The binder covered a largely hydrophobic surface of the ribosomal silencing factor RsfS, where a β-sheet meets a loop and a helical segment, bordered by acidic side chains. All structures and outcomes described here came from computation, and none was measured in the laboratory.

Target sequence: MTTTPDTLTPADVARLAVDLAADKLASDIVMLDLRELTVFADYFVVMTADSVRQIEALEEDLSDAMEEAGVARHHREGTPASGWVLLDFADVIVHIFGPEEREFFGLERLWSRAPQVVRIL

Starting minibinder, 63 residues: RNRPPGSLMQELLIPTIEQRLETETDPEIRRELEEARARLRRSDSPEAIAGGARAIRRAYLNQ

Co-folded model of the target and the binder:
Amino acid sequence: MTTTPDTLTPADVARLAVDLAADKLASDIVMLDLRELTVFADYFVVMTADSVRQIEALEEDLSDAMEEAGVARHHREGTPASGWVLLDFADVIVHIFGPEEREFFGLERLWSRAPQVVRIL
Amino acid sequence: RNRPPGSLMQELLIPTIEQRLETETDPEIRRELEEARARLRRSDSPEAIAGGARAIRRAYLNQ
């Protein structure tokens, strides 16, 4: 059996988000494996951005990179000014938080049973 | 992927509030969290989502 060379697995999509976030200097980047915990997504990728402008830039760069990689259409929730932007890439959900919002929403605490496949400080 | 029809933020905020309610003891903070949760259970409007986020933030910042 062969897969098409243009189709990324959900893990590949999540890793693309991790690598781009690291290249763009987001901090505290975590990839959570949700496959055994929920039907809504396979992975969360969570990151911290230090300013509204950095949240805006990450949102745009991630959306552009996913489109170039042929990843399925996404939905988007939240706003950079609110300190939480959610990008929905189907099997992968990316969360971009401001520093305070990262702490008080605490998605790692909510999903404490999920393996943290990747963590970049 | 089979998604609920509402907002994903709504779906995440409700259990986040519930988890905070397991340990929060301040009666006014608890009331705010419960009100925000009730609103989110009946609506995924921007106002309900913002209210849930604000209740969680207030609980965190109340030290």
């Amino acid at each position: 059996m062969t897969t098409t060379p243009d189709t990324l697995t959900p893990a590949d999509v999540a890793r693309l988000a991790v690598d781009l976030a690291a290249d763009k200097l987001a901090s505290d980047i975590v990839m959570l494996d949700l496959r055994e915990l929920t039907v809504f997504a396979d992975y969360f990728v969570v990151m911290t951005a230090d300013s509204v402008r950095q949240i805006e830039a990450l949102e745009e760069d991630l959306s552009d990179a996913m489109e170039e990689a042929g990843v399925a259409r996404h939905h988007r929730e939240g706003t950079p000014a609110s300190g939480w932007v959610l990008l929905d890439f189907a099997d992968v959900i990316v969360h971009i938080f401001g520093p305070e919002e990262r702490e008080f929403f605490g998605l790692e605490r909510l999903w404490s049973r999920a393996p943290q496949v990747v963590r970049i400080l | 992927r089979n998604r609920p029809p509402g907002s994903l933020m709504q779906e995440l905020l409700i259990p986040t509030i519930e988890q905070r309610l397991e340990t929060e003891t301040d009666p006014e903070i608890r009331r705010e969290l419960e009100e925000a949760r009730a609103r989110l259970r009946r609506s995924d409007s921007p106002e309900a989502i913002a209210g849930g986020a604000r209740a969680i933030r207030r609980a965190y910042l109340n030290q």

The binder's first helix lay across the target's Trp84 and Leu86, its third helix met Phe104 and Phe105, and its N-terminal loop reached Phe40. Each round mutated the parent, the best design up to that point, and only a variant that scored above the parent replaced it.

Round 1 tested Leu13Phe in helix 1, where the leucine rested against the target's Trp84 and Phe105. The variant scored far below the parent. Phenylalanine touched the same rings, but the binder's Pro15 and Gln19 lost their contacts with Leu110 and Arg109 of the target. The larger side chain may have displaced the helix.

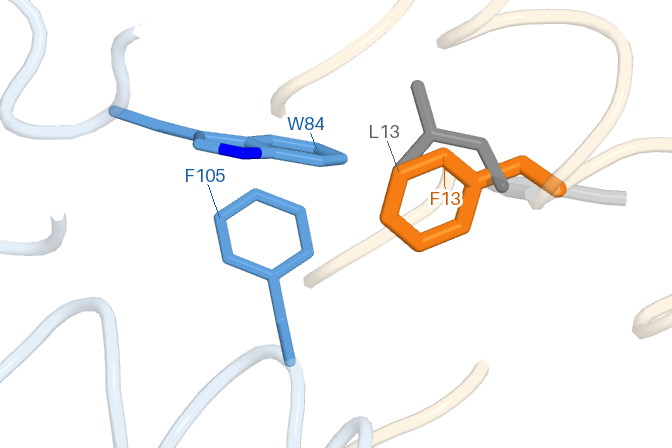
Leu13Phe beside Trp84 and Phe105, with the old side chain in gray, the new one in orange and target residues in blue. Only one of the repeated predictions is pictured each time, with dashes for its possible hydrogen bonds; the text counts only contacts that most of the models share.

Round 2 introduced Thr16Ile one turn along, where threonine only grazed the target's Phe105 and Leu110. It scored above the parent and was carried forward. Isoleucine settled against Phe105, and a larger, wholly nonpolar side chain probably suited that ring better than one bearing a hydroxyl.

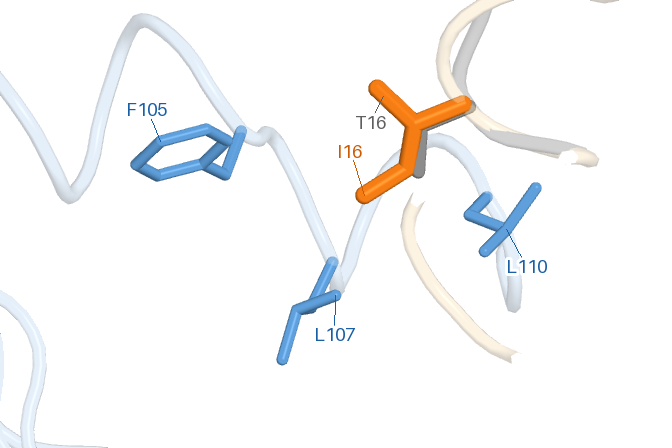
Thr16Ile with the target's Phe105, Leu107 and Leu110.

In round 3, Glu11Arg reversed the charge of a helix 1 residue lying against the target's Phe40. The variant scored level with the parent. Arginine kept that contact, and the binder's Arg1 gained one with the target's Ala90. The ring likely met the hydrocarbon stem of either residue, whatever its charge.

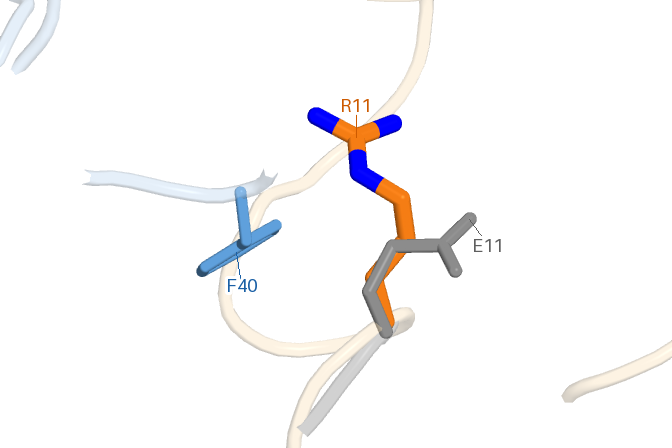
Glu11Arg beside the target's Phe40.

Round 4 paired Ala50Glu and Ala53Gln in helix 3. Ala50 had no lasting contact, while Ala53 touched the target's Phe105. The pair scored about the same as the parent. Glu50 remained free and Gln53 still met Phe105, suggesting room for longer side chains. A new hydrogen bond from the binder's Arg57 to the backbone of the target's Ser82 brought no net gain.

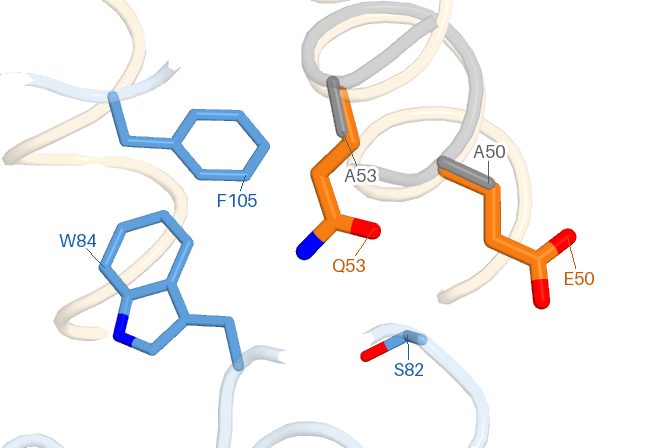
Ala50Glu and Ala53Gln with the target's Ser82, Trp84 and Phe105.

Round 5 combined Leu13Phe with Arg57Pro. Leu13 lay against the target's Trp84 and Phe105, and Arg57 touched Phe104 and formed a salt bridge with Glu101. This variant scored far below the parent, and its position on the target could not be modelled reliably. Leu13Phe had already been costly alone. Proline, which lacks a backbone amide hydrogen, may also have disturbed helix 3.

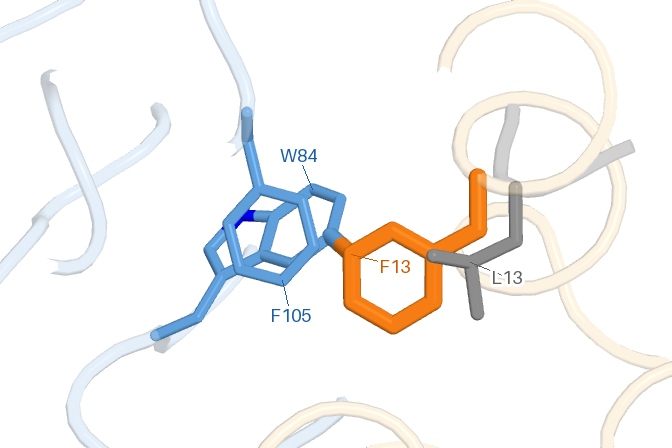
Leu13Phe with the target's Trp84 and Phe105.

Round 6 made Gln19Leu in helix 1, where glutamine leaned on the target's Leu110. The score was essentially unchanged. Leucine touched Arg109 instead, apparently trading one peripheral contact for another of similar worth.

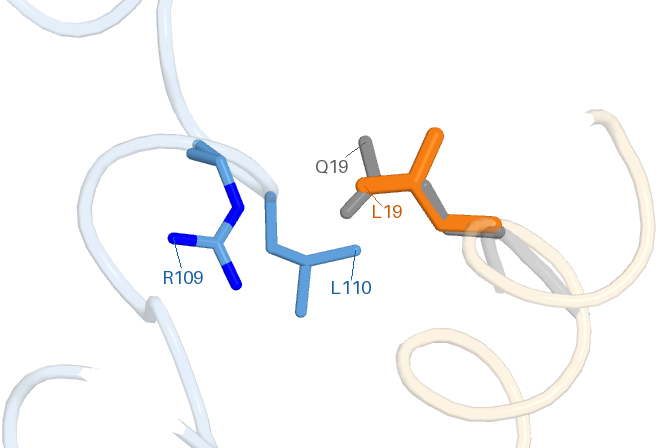
Gln19Leu near the target's Arg109 and Leu110.

Round 7 brought Pro15Leu in helix 1 and Tyr60Trp in helix 3. The proline touched the target's Leu110, and the tyrosine lay against Glu103 and Phe104, hydrogen-bonding to the former. The double mutant scored above the parent and replaced it. Leu15 reached the target's Phe40, Leu110 and Trp111, while Trp60 kept both neighbours without the hydrogen bond. The binder's Leu8 also exchanged contact with Asp88 for Phe40. Leucine plausibly filled more hydrophobic space and steadied the helix, although the two mutations were not tested separately.

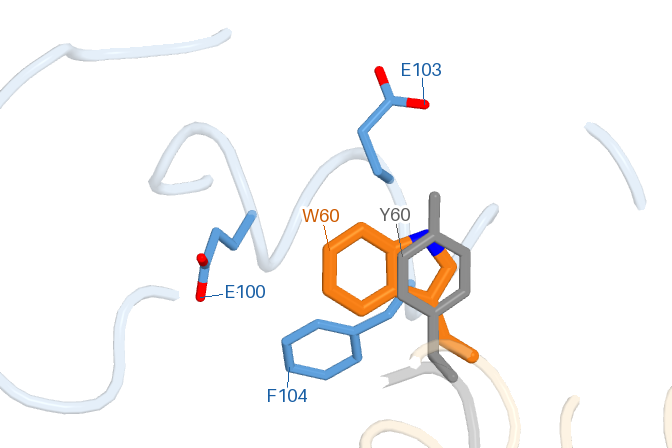
Tyr60Trp with the target's Glu100, Glu103 and Phe104.

Round 8 tested Leu8Pro with Ala53Lys. Leu8, at the start of helix 1, touched the target's Phe40, Leu86 and Ile93 and made a backbone hydrogen bond to Glu77, while Ala53 met Phe105. The variant scored on a par with the parent. Proline lost the hydrogen bond and lay against His75, Leu86 and Asp88, and lysine stayed on Phe105. Elsewhere the binder's Arg1 and Met9 lost contacts as Leu12, Trp60 and Leu61 gained them. These shifts may have cancelled, and proline is often tolerated in a helix's first turn.

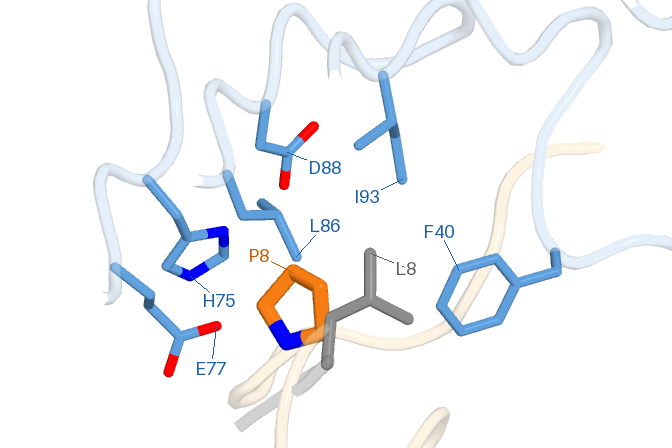
Leu8Pro among the target's Phe40, His75, Glu77, Leu86, Asp88 and Ile93.

In round 9, Leu8Ile altered the same leucine, and Gln19Arg replaced a residue that now touched the target's Arg109 and Leu110 and hydrogen-bonded to the Arg109 backbone. Together they scored level with the parent. Isoleucine kept leucine's contacts and added Asp88, Arg19 retained only Leu110, and the binder's Leu12 reached Phe40. Small gains and losses probably balanced.

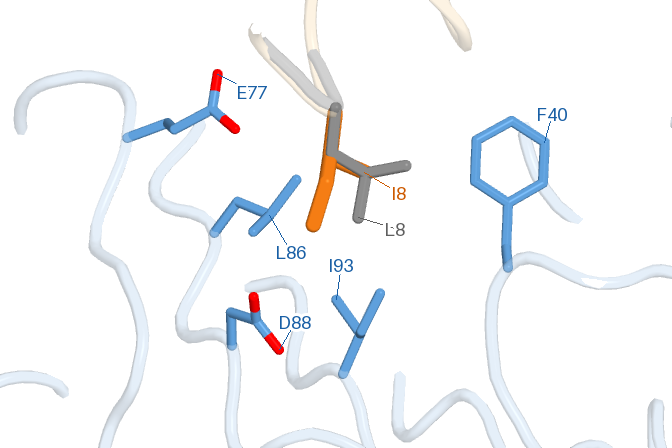
Leu8Ile with the target's Phe40, Glu77, Leu86, Asp88 and Ile93.

Round 10 placed Glu34Arg in helix 2, at a position with no persistent target contact. It scored much as the parent did. Arginine found no partner either, which likely explained why the charge reversal mattered so little.

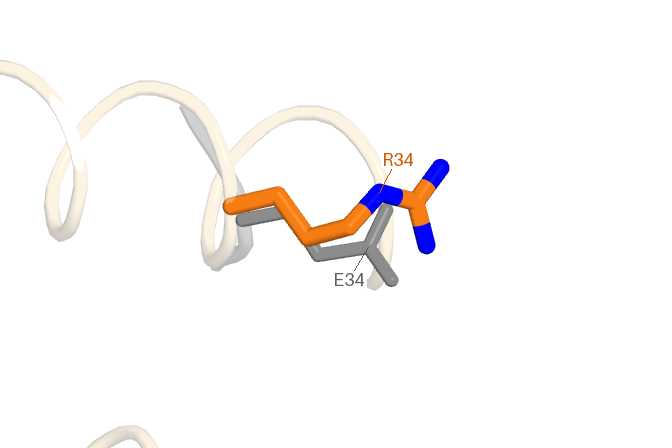
Glu34Arg, with no target residue close enough to be shown.

Round 11 examined Arg57Phe. In this parent the arginine paired with the target's Glu100 and rested on Phe104. The variant scored neither clearly above nor below it. Phenylalanine gave up the salt bridge but kept Phe104, so either the ion pair contributed little or contact between the rings made up for it.

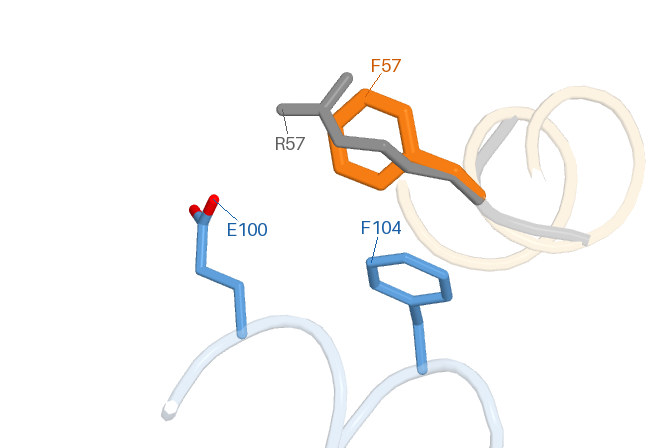
Arg57Phe beside the target's Glu100 and Phe104.

Round 12 shortened two helix 1 residues with Leu12Ala and Leu13Val. Leu12 touched the target's Phe44, Trp84, Leu107 and Trp111, and Leu13 touched Trp84 and Phe105. The result scored about even with the parent. Both smaller residues kept only Trp84, while the target's Phe40 gained the binder's Pro4 and lost Leu8. The contacts did not explain why so much packing could be spared.

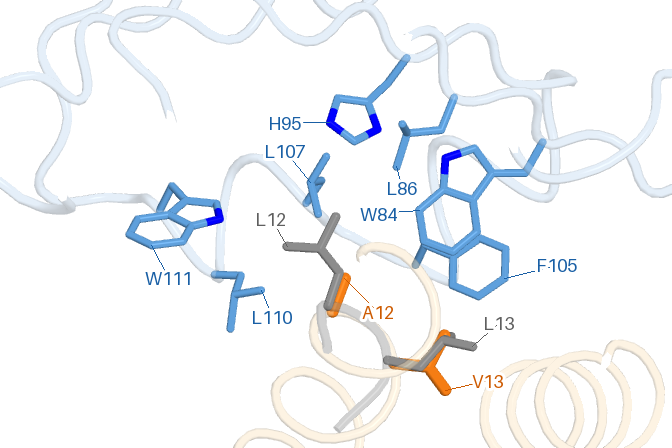
Leu12Ala and Leu13Val with target residues including Trp84, Phe105, Leu107 and Trp111.

Round 13 combined Pro5Lys in the N-terminal loop with Ala38Asp in helix 2. Neither original residue consistently touched the target. The variant matched the parent, presumably because both new charges also stayed clear of the interface.

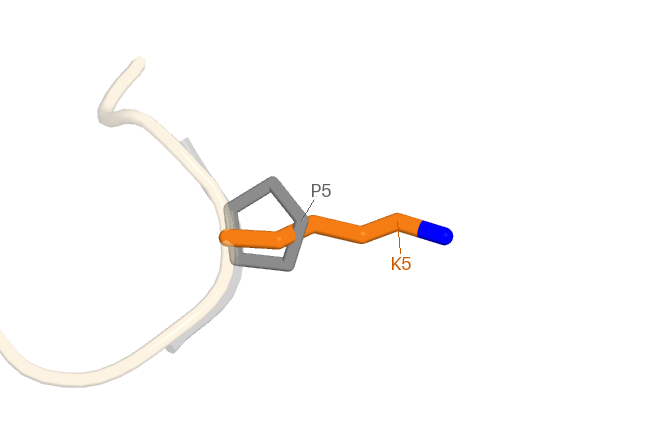
Pro5Lys, with no target residue near enough to be drawn.

Round 14 introduced Glu11Asn and Arg20Tyr in helix 1. Glu11 lay against the target's Phe40, and Arg20 had no stable partner there or elsewhere on the target. The pair scored above the parent, and both mutations were kept. Asn11 stayed on Phe40, while Tyr20 hydrogen-bonded to the target's Arg109 and the backbone of Phe104. The binder's Pro4 and Leu12 also gained contact with Phe40, and Ile16 with Leu107. The tyrosine's bonds offered a plausible explanation, but a contribution from Asn11 could not be excluded.

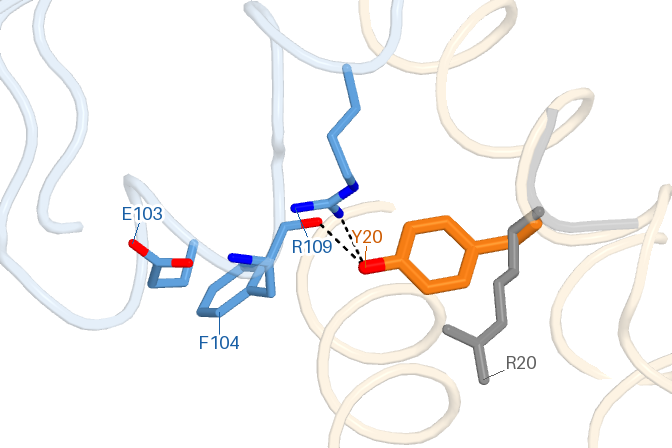
Arg20Tyr with the target's Glu103, Phe104 and Arg109.

Round 15 tested Met9Leu with Trp60Leu. Met9 in helix 1 stretched across the target's Glu77, Gly78, Trp84 and Leu86, and Trp60 covered Glu100, Glu103 and Phe104. This variant scored below the parent. Leu9 kept its backbone hydrogen bond to Glu77 but lost Gly78 and Leu86, and Leu60 lost Glu100, although the binder's Ile16 gained Trp84. Leucine may have lacked the necessary reach at either position or both.

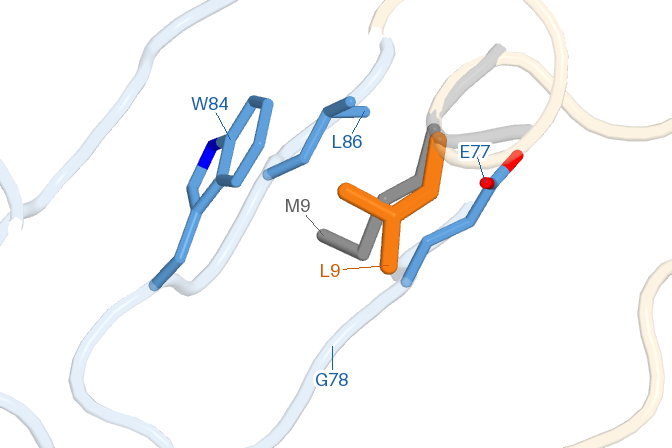
Met9Leu with the target's Glu77, Gly78, Trp84 and Leu86.

Round 16 joined Ile16Glu to the same Trp60Leu mutation, replacing an isoleucine that touched the target's Phe105 and Leu107. The variant scored far below the parent. Glu16 lay against Phe105 and Leu110, and Leu60 kept only Phe104. The binder's Leu12 lost Trp111, and Gln19 lost its hydrogen bond to Arg109. Because the drop exceeded that of round 15, which shared Trp60Leu, a charge among nonpolar residues was the likely added cost.

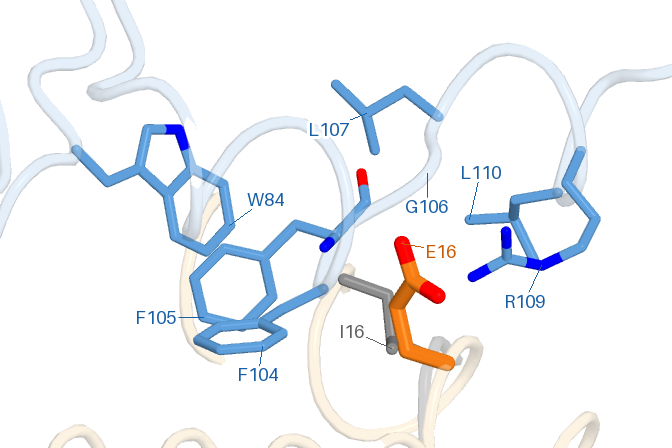
Ile16Glu with target residues including Phe105, Leu107 and Leu110.

The best design was that of round 14, carrying Glu11Asn, Pro15Leu, Thr16Ile, Arg20Tyr and Tyr60Trp. It scored far above the start, and its interface was predicted with confidence.

Final sequence: RNRPPGSLMQNLLILIIEQYLETETDPEIRRELEEARARLRRSDSPEAIAGGARAIRRAWLNQ

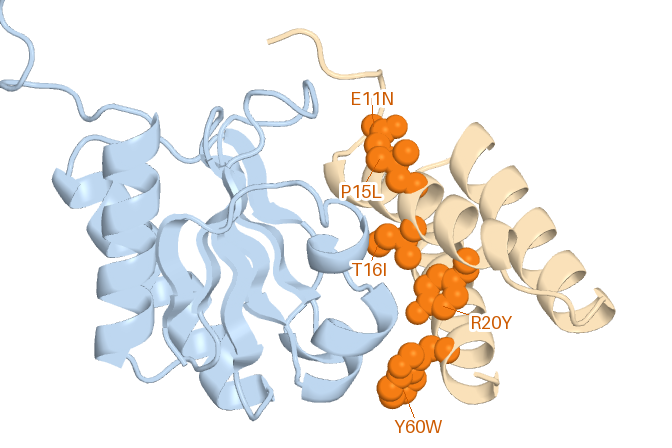
The final complex, with the target in pale blue, the binder in pale orange and side chains that differ from the start as orange spheres.

The predictions favored a binder with a nonpolar face on helix 1. Leu8 and Met9 lay on the target's sheet, their backbones bonded to Glu77, while Leu12, Leu13, Leu15 and Ile16 covered the patch around Phe40, Trp84, Phe105 and Trp111. Isoleucine at position 16 had the clearest support. Leu15 with Trp60, and the hydrogen-bonding Tyr20 with Asn11, were favored as pairs. At the edges, the binder's Arg1 and Arg3 paired with target aspartates, and helix 3 covered Phe104 and Phe105.

Binder positions 8, 11, 12, 19, 53 and 57 tolerated at least some substitution, as did those away from the interface. The predictions argued against phenylalanine at 13 and, from paired mutations only, against glutamate at 16 and replacing both Met9 and Trp60 with leucine. Proline at 57 remained suspect on chemical grounds but was never tested alone.